# Shaping a nanobody against a Marivivens monooxygenase

The target is an antibiotic biosynthesis monooxygenase from Marivivens, or possibly one domain of it.

Target sequence: MYKFIISIDCLPGTRGKILERAPEAQAATRAEEGCIQYDFFACTDKPDRLVFVETGVDQAAHDFHMEQQHTKDFIAYHEQFNEKLVFETINVASGE

Starting nanobody, numbered sequentially rather than by an antibody scheme: QVQLQESGGGLVQAGGSLRLSCAASGSTEPFLLMGWYRQAPGKQREFVAISLGGVDIYAGSVKGRFTISRDNAKNTVYLQMNSLEPEDTAVYYCNVLLGGDKYWGQGTQVTVSA

Structure prediction before any mutation:
Amino acid sequence: MYKFIISIDCLPGTRGKILERAPEAQAATRAEEGCIQYDFFACTDKPDRLVFVETGVDQAAHDFHMEQQHTKDFIAYHEQFNEKLVFETINVASGE
Amino acid sequence: QVQLQESGGGLVQAGGSLRLSCAASGSTEPFLLMGWYRQAPGKQREFVAISLGGVDIYAGSVKGRFTISRDNAKNTVYLQMNSLEPEDTAVYYCNVLLGGDKYWGQGTQVTVSA
């Protein structure tokens, strides 16, 4: 299982452009067999900040996701609006 | 502290080719993203190509004509530009992402004559 948290500080006034496309990206990614979670969150008090959480079953699922045209198109779209991007890998041990 | 050195720009006739290079220094950690943007006179800077996590992503206007590649041992990103058109005339900027911050080169001029 992999989990990434991606934080984006958008160019002023552009968060809405990314969020407008987020439902399409969520639907396409969630349809992938190995997808567990793909959710976008808007920061309530920083109007140019968003976060999305990406969780999948294994590395092969992530590789498949990154190879999909819908993924490449969405990255190309939102890359033009980000001013800062923090990519965090979350390592969660199976707890008991 | 990250320093970017671009090279390979110049004047070329339509249908020609150029290869841009950008060497990055000032970090011992690998760059998550390395890429290229361009800005034509009177236009906004636009995305050209990025290398991210082993995947290459292109703007629609350059797909099939441009190829991004990187040499992680040299912290260098390349842009092979084939079938150049006058509309490709722009200043091309190298870009890297490290620690959440984007760093930009000074740019290299590409001019494509008819």
């Amino acid at each position: 299982m992999y989990k990434f948290i991606i934080s984006i500080d958008c160019l002023p006034g552009t968060r809405g452009k990314i969020l407008e496309r987020a439902p399409e990206a969520q639907a396409a990614t969630r349809a992938e067999e190995g997808c567990i979670q793909y959710d976008f969150f808007a920061c309530t008090d920083k109007p140019d900040r968003l976060v999305f959480v990406e969780t999948g079953v294994d590395q092969a699922a992530h590789d498949f996701h990154m190879e999909q045209q819908h993924t490449k198109d969405f990255i190309a779209y939102h890359e033009q609006f980000n001013e800062k991007l923090v990519f965090e890998t979350i390592n969660v041990a199976s707890g008991e | 502290q990250v320093q970017l050195q671009e090279s390979g720009g110049g004047l070329v006739q339509a249908g020609g080719s150029l290869r841009l290079s950008c060497a990055a220094s000032g970090s011992t950690e690998p760059f998550l993203l390395m890429g290229w943007y361009r800005q034509a006179p009177g236009k906004q800077r636009e995305f050209v190509a990025i290398s991210l996590g082993g995947v290459d992503i292109y703007a629609g206007s350059v797909k099939g004509r441009f190829t991004i590649s990187r040499d992680n041992a040299k912290n260098t990103v390349y842009l092979q530009m084939n079938s150049l058109e006058p509309e490709d005339t722009a200043v091309y900027y190298c870009n890297v992402l490290l620690g959440g911050d984007k760093y930009w080169g000074q740019g290299t001029q590409v001019t494509v004559s008819a």

Every structure and binding effect described here is a computed prediction, and none is a laboratory measurement.

## Across the three CDR loops

The first trial changes the binder's CDR2. Given Ile57→Thr, the model expects greatly diminished binding. Ile57 rests against Lys72, Ile75 and Ala76 on a target helix, and with threonine there the complex can no longer be placed reliably. This largely nonpolar patch probably needs isoleucine's particular size and shape.

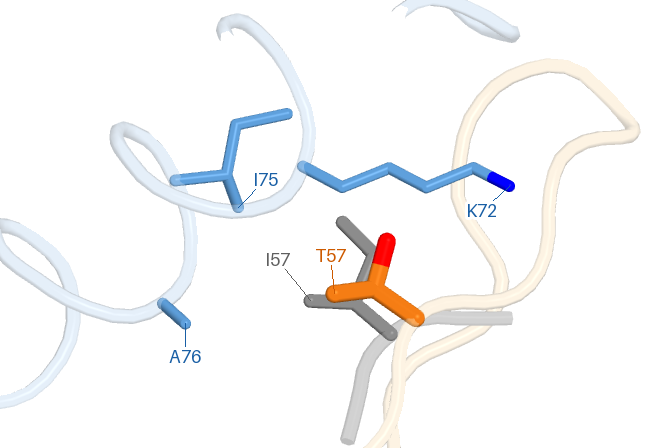
Ile57→Thr beside target Lys72, Ile75 and Ala76, with the old side chain in gray, the new one in orange and target residues in blue. Only one of the repeated predictions is pictured each time, with dashes for its possible hydrogen bonds; the discussion ignores those that don't recur across predictions.

The CDR3 variant Gly100→Ile shows a large loss in predicted affinity. Gly100 hydrogen-bonds backbone to backbone with Leu85, on a target strand, while the variant has no dependable binding mode. A side chain may crowd this close approach or disfavor the loop shape it requires.

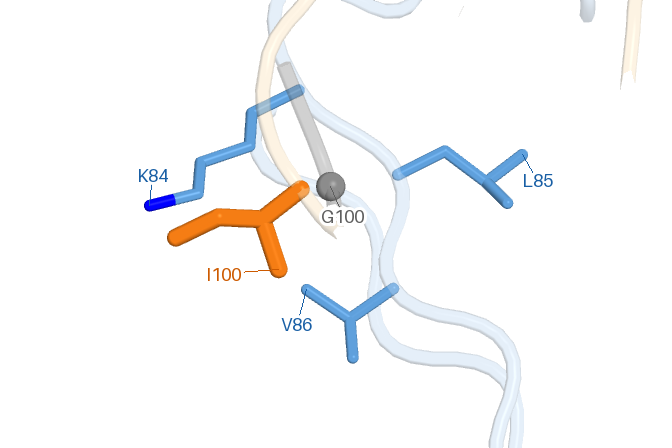
Gly100→Ile, laid onto the parent's pose, with target Lys84, Leu85 and Val86.

In the Thr28→Asp variant, the binder's predicted hold is about the same. Neither residue keeps steady contact with the target from this CDR1 position, so the new charge has no obvious partner. Elsewhere, binder Lys102 gains a hydrogen bond to the backbone of target Asn82, without apparent benefit. The starting design remains the parent sequence.

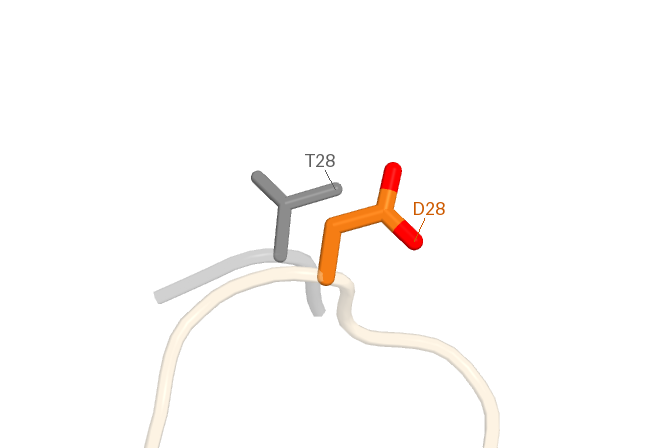
Thr28→Asp, with no target residue near enough to draw.

With Lys102→Phe in CDR3, expected binding falls sharply. The lysine forms a salt bridge with target Glu79 and hydrogen-bonds to that residue's backbone and to Asn82. Phenylalanine offers neither charge nor side-chain hydrogen bonds, which likely explains why no convincing complex emerges.

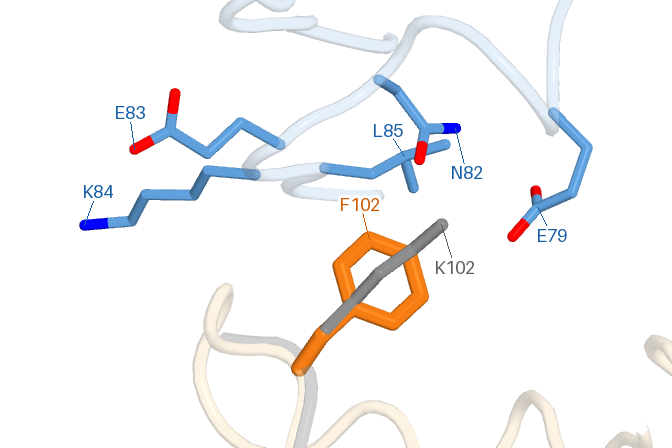
Lys102→Phe, laid onto the parent's pose, with target Glu79 and Asn82 through Leu85.

## The helical face and the strand edge

Assessed against the target, the CDR2 variant Val55→Trp gives a predicted gain in affinity. Valine touches only target Met66, whereas tryptophan also reaches Asp63 and Glu67, and its broad ring plausibly buries more of the helix surface. The bond from binder Lys102 to the target's Asn82 backbone appears again, though it brought no gain with Thr28→Asp. Trp55 joins the parent sequence.

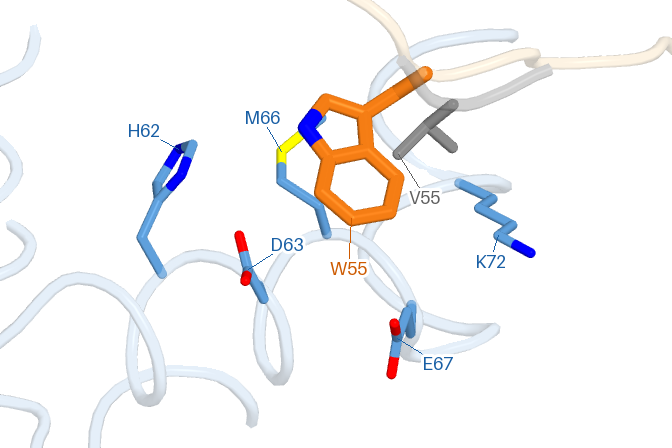
Val55→Trp with target His62, Asp63, Met66, Glu67 and Lys72.

With Ile50→Met, also in CDR2, the modelled grip is essentially unchanged. Isoleucine lies against target Glu79, and methionine extends that contact to Ile75. Nearby, binder Tyr37 shifts its backbone-directed hydrogen bond from target Glu79 to Gln80, and binder Leu33 gains contact with Glu79 as Phe47 loses it. These trades seem to cancel, and Ile50 stays.

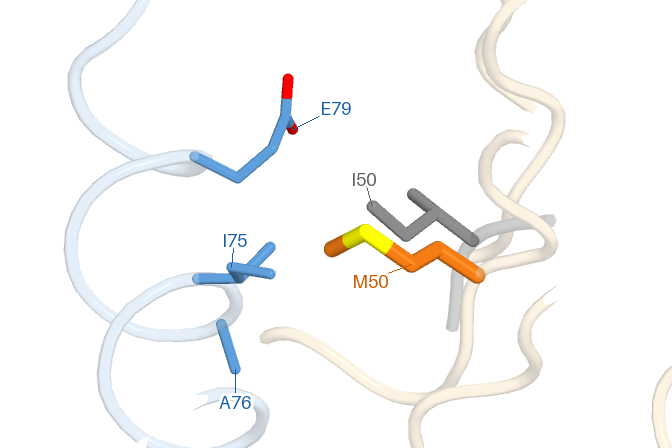
Ile50→Met with target Ile75, Ala76 and Glu79.

Given Gly100→Ala, the model expects much poorer binding. Glycine's backbone bond to target Leu85 gives way to an uncertain pose. That a single methyl group does this suggests either very little room or a backbone conformation that only glycine adopts easily.

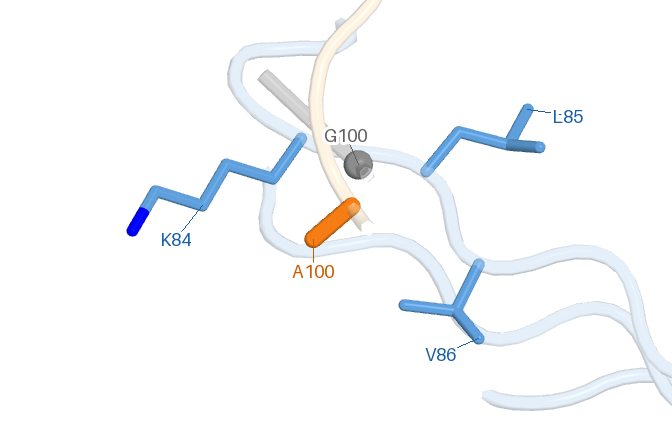
Gly100→Ala with target Lys84, Leu85 and Val86.

The variant Ile50→Glu brings a steep drop in computed affinity. Isoleucine's contact here is target Glu79, so the mutation would set two negative charges side by side, and the model finds no reliable fit. Since neutral methionine is tolerated, charge is the likelier problem than length.

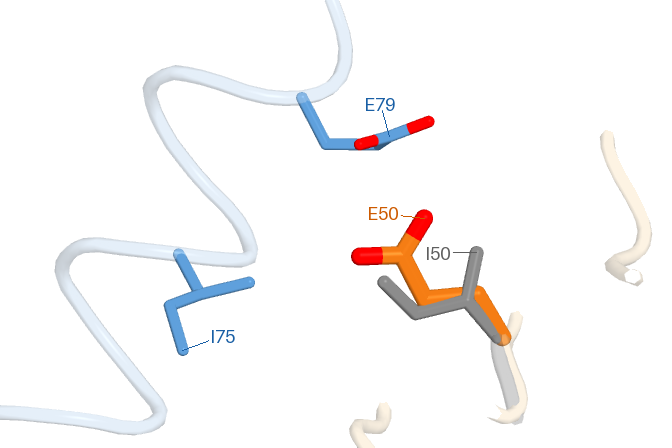
Ile50→Glu, laid onto the parent's pose, with target Ile75 and Glu79.

In the Gly100→Val variant, the predicted hold is far weaker. The backbone pairing with target Leu85 can no longer be modelled with confidence. Valine branches next to the backbone, so it presumably meets the same restriction as alanine and isoleucine.

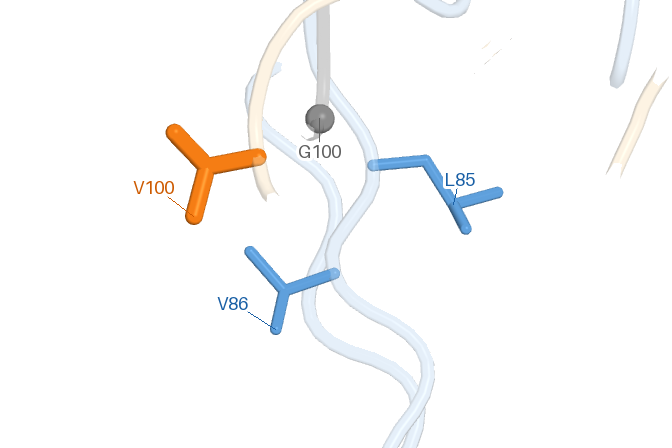
Gly100→Val with target Leu85 and Val86.

## Target Glu79 and the surfaces on either side

With Asn95→Phe in CDR3, expected binding is heavily reduced. Asparagine only grazes target Glu79, yet the variant has no well-defined placement. That faint contact does not explain the loss, although a bulky ring might disturb the binder residues gathered around Glu79.

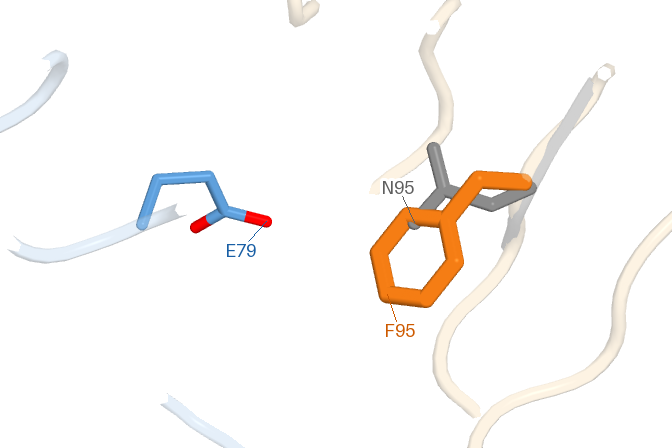
Asn95→Phe, laid onto the parent's pose, with target Glu79.

The variant Gly100→Trp shows a major loss in predicted affinity. No trustworthy arrangement replaces glycine's backbone bond to target Leu85. Side chains from the smallest to the largest now give the same result, which points to a need for glycine itself.

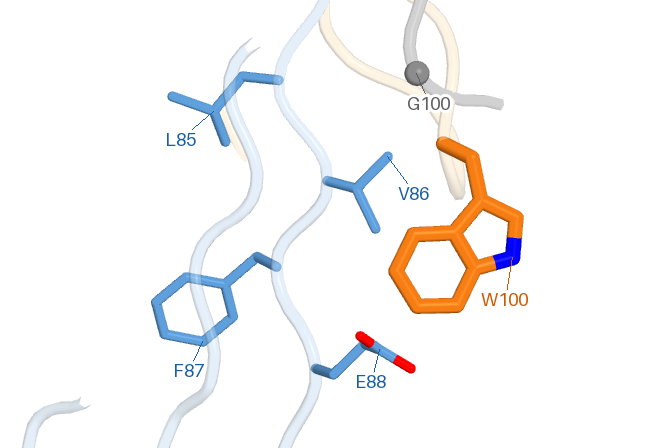
Gly100→Trp with target Leu85, Val86, Phe87 and Glu88.

In the Ile57→Met variant, the binder's modelled hold is much weaker. Isoleucine's fit against target Lys72, Ile75 and Ala76 yields to an unresolved pose. Methionine is nonpolar too, but unbranched and flexible. Taken with the threonine result, this suggests that both shape and hydrophobicity matter here.

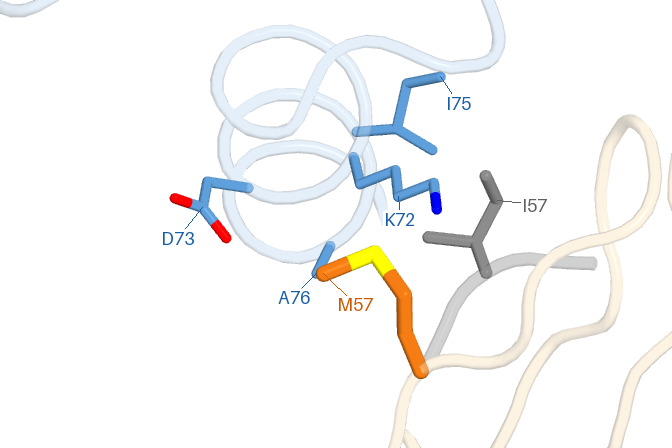
Ile57→Met with target Lys72, Asp73, Ile75 and Ala76.

Given Leu33→Pro in CDR1, the model expects severely diminished binding. Leucine merely brushes target Glu79, so lost contact hardly accounts for the variant's lack of a reliable pose. Proline removes a backbone hydrogen-bond donor and restricts the chain, and may distort the nanobody itself.

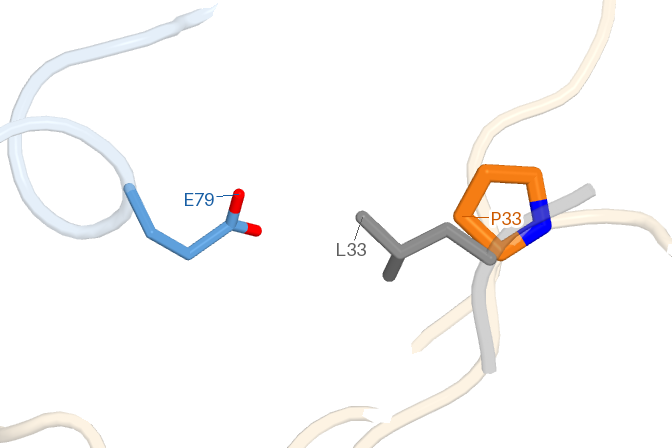
Leu33→Pro, laid onto the parent's pose, with target Glu79.

The variant Lys102→His gives a large drop in computed affinity. Lysine makes its salt bridge with target Glu79 and bonds to the backbones of Glu79 and Asn82, while histidine leaves the docking uncertain. Histidine can hydrogen-bond, but it is shorter and mostly uncharged at neutral pH. As with phenylalanine, the missing feature is probably a positive charge on a long, flexible arm.

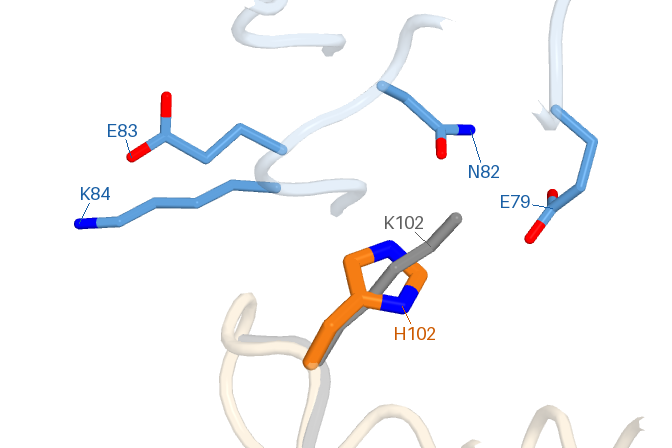
Lys102→His, laid onto the parent's pose, with target Glu79, Asn82, Glu83 and Lys84.

In the CDR3 variant Leu97→Tyr, the predicted hold is stronger. Leucine touches only target Leu85. Tyrosine keeps that contact, also lies against Glu79 and Lys84, and hydrogen-bonds to Glu79. A ring tipped with a hydroxyl seems well suited to a spot between a nonpolar strand residue and an acidic helix residue. Tyr97 is carried forward alongside Trp55.

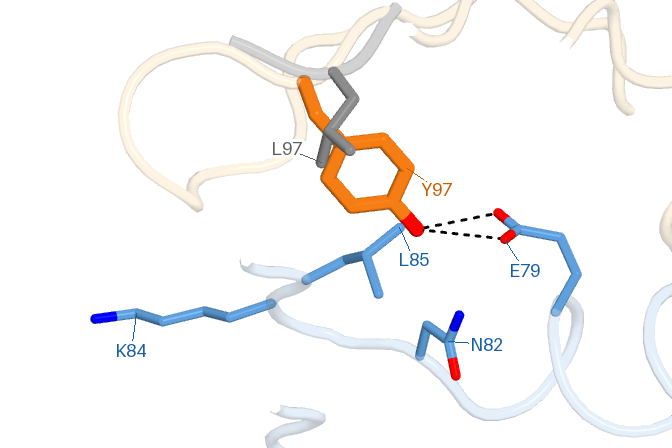
Leu97→Tyr with target Glu79, Asn82, Lys84 and Leu85.

## Beside target Lys84 and Leu85

With Asp101→Ser in CDR3, expected binding is about the same. Aspartate forms a salt bridge with target Lys84, which serine only skims. The ion pair apparently contributes little, perhaps because water competes for it. The parent sequence keeps Asp101.

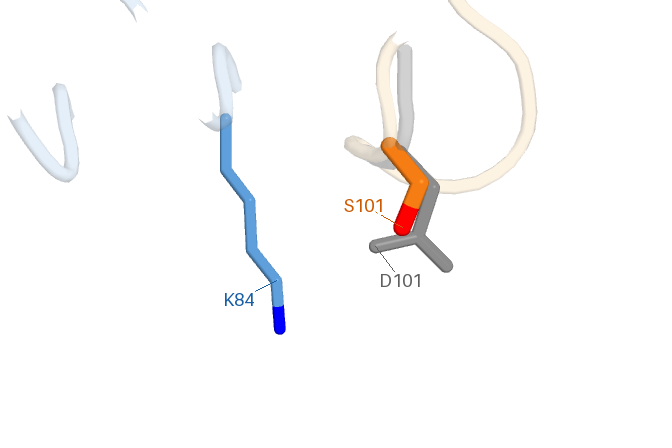
Asp101→Ser with target Lys84.

The variant Leu33→Ile shows a gain in predicted affinity. In the current parent sequence, Leu33 rests against target Leu85. Isoleucine makes only a glancing contact there, and binder Tyr97 loses its contact with target Lys84, so the contacts do not explain the gain. Isoleucine may support the local backbone in a way that proline cannot. Ile33 enters the parent sequence.

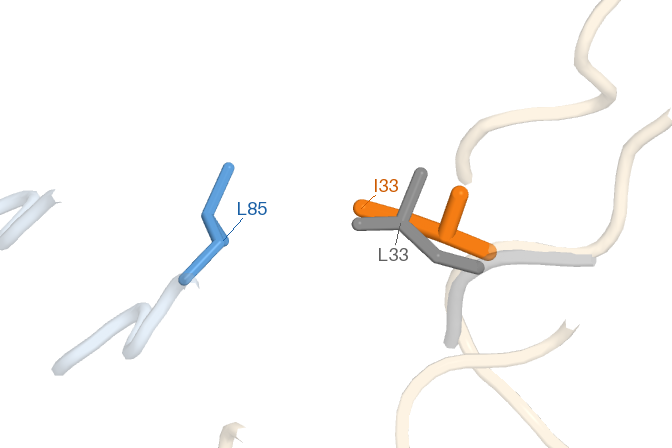
Leu33→Ile with target Leu85.

In the Gly99→Asn variant, the modelled hold is effectively unchanged. Neither residue engages the target consistently. Unlike its CDR3 neighbor Gly100, this position appears to have room for a side chain, but the mutation is not kept.

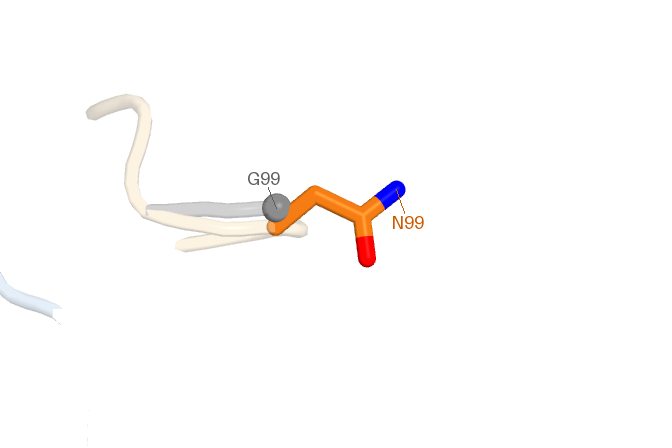
Gly99→Asn, with no target residue near enough to draw.

Given Asp101→Glu, the model expects binding to stay roughly level. In this parent sequence aspartate scarcely reaches target Lys84, while the longer glutamate lies against it and forms a salt bridge. Making the ion pair thus seems to matter as little as removing it did, and Asp101 stays.

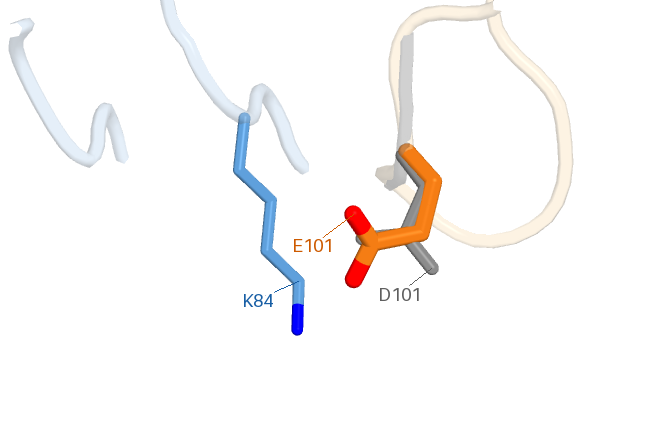
Asp101→Glu with target Lys84.

## The whole interface

The best design carries Leu33→Ile, Val55→Trp and Leu97→Tyr. It is predicted to bind far better than the starting nanobody, with a confidently modelled interface.

Final sequence: QVQLQESGGGLVQAGGSLRLSCAASGSTEPFLIMGWYRQAPGKQREFVAISLGGWDIYAGSVKGRFTISRDNAKNTVYLQMNSLEPEDTAVYYCNVYLGGDKYWGQGTQVTVSA

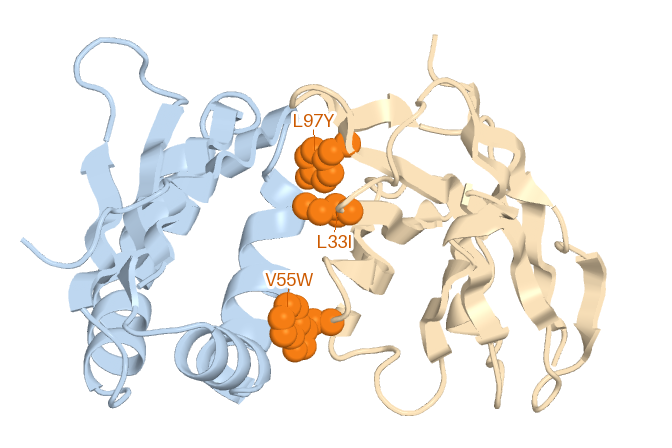
The final complex, with the target in pale blue, the binder in pale orange and the side chains that differ from the start as orange spheres.

## What this target wants from a binder

Along the target's helical face, the predictions favor well-fitted nonpolar side chains. Binder position 55 does better with a large aromatic, and the final Trp55 covers target His62, Asp63 and Met66. Position 57 favors isoleucine over threonine or methionine against target Lys72, Ile75 and Ala76.

Around target Glu79, they favor a lysine at binder position 102 for the salt bridge, a tyrosine at 97 for a hydrogen bond, and an uncharged, nonpolar residue at 50. At the target strand, they favor glycine at binder position 100, pairing with the backbone of Leu85, and isoleucine at 33 for reasons the contacts leave unclear.

Binder Leu32, Tyr37, Phe47, Leu52 and Lys63 also touch the target, but no trial tests them. Positions 28, 99 and 101 tolerate the mutations tried, with no predicted gain. The changes to avoid, according to the predictions, are a side chain at 100, a ring in place of Lys102, a negative charge at 50, phenylalanine at 95 and proline at 33.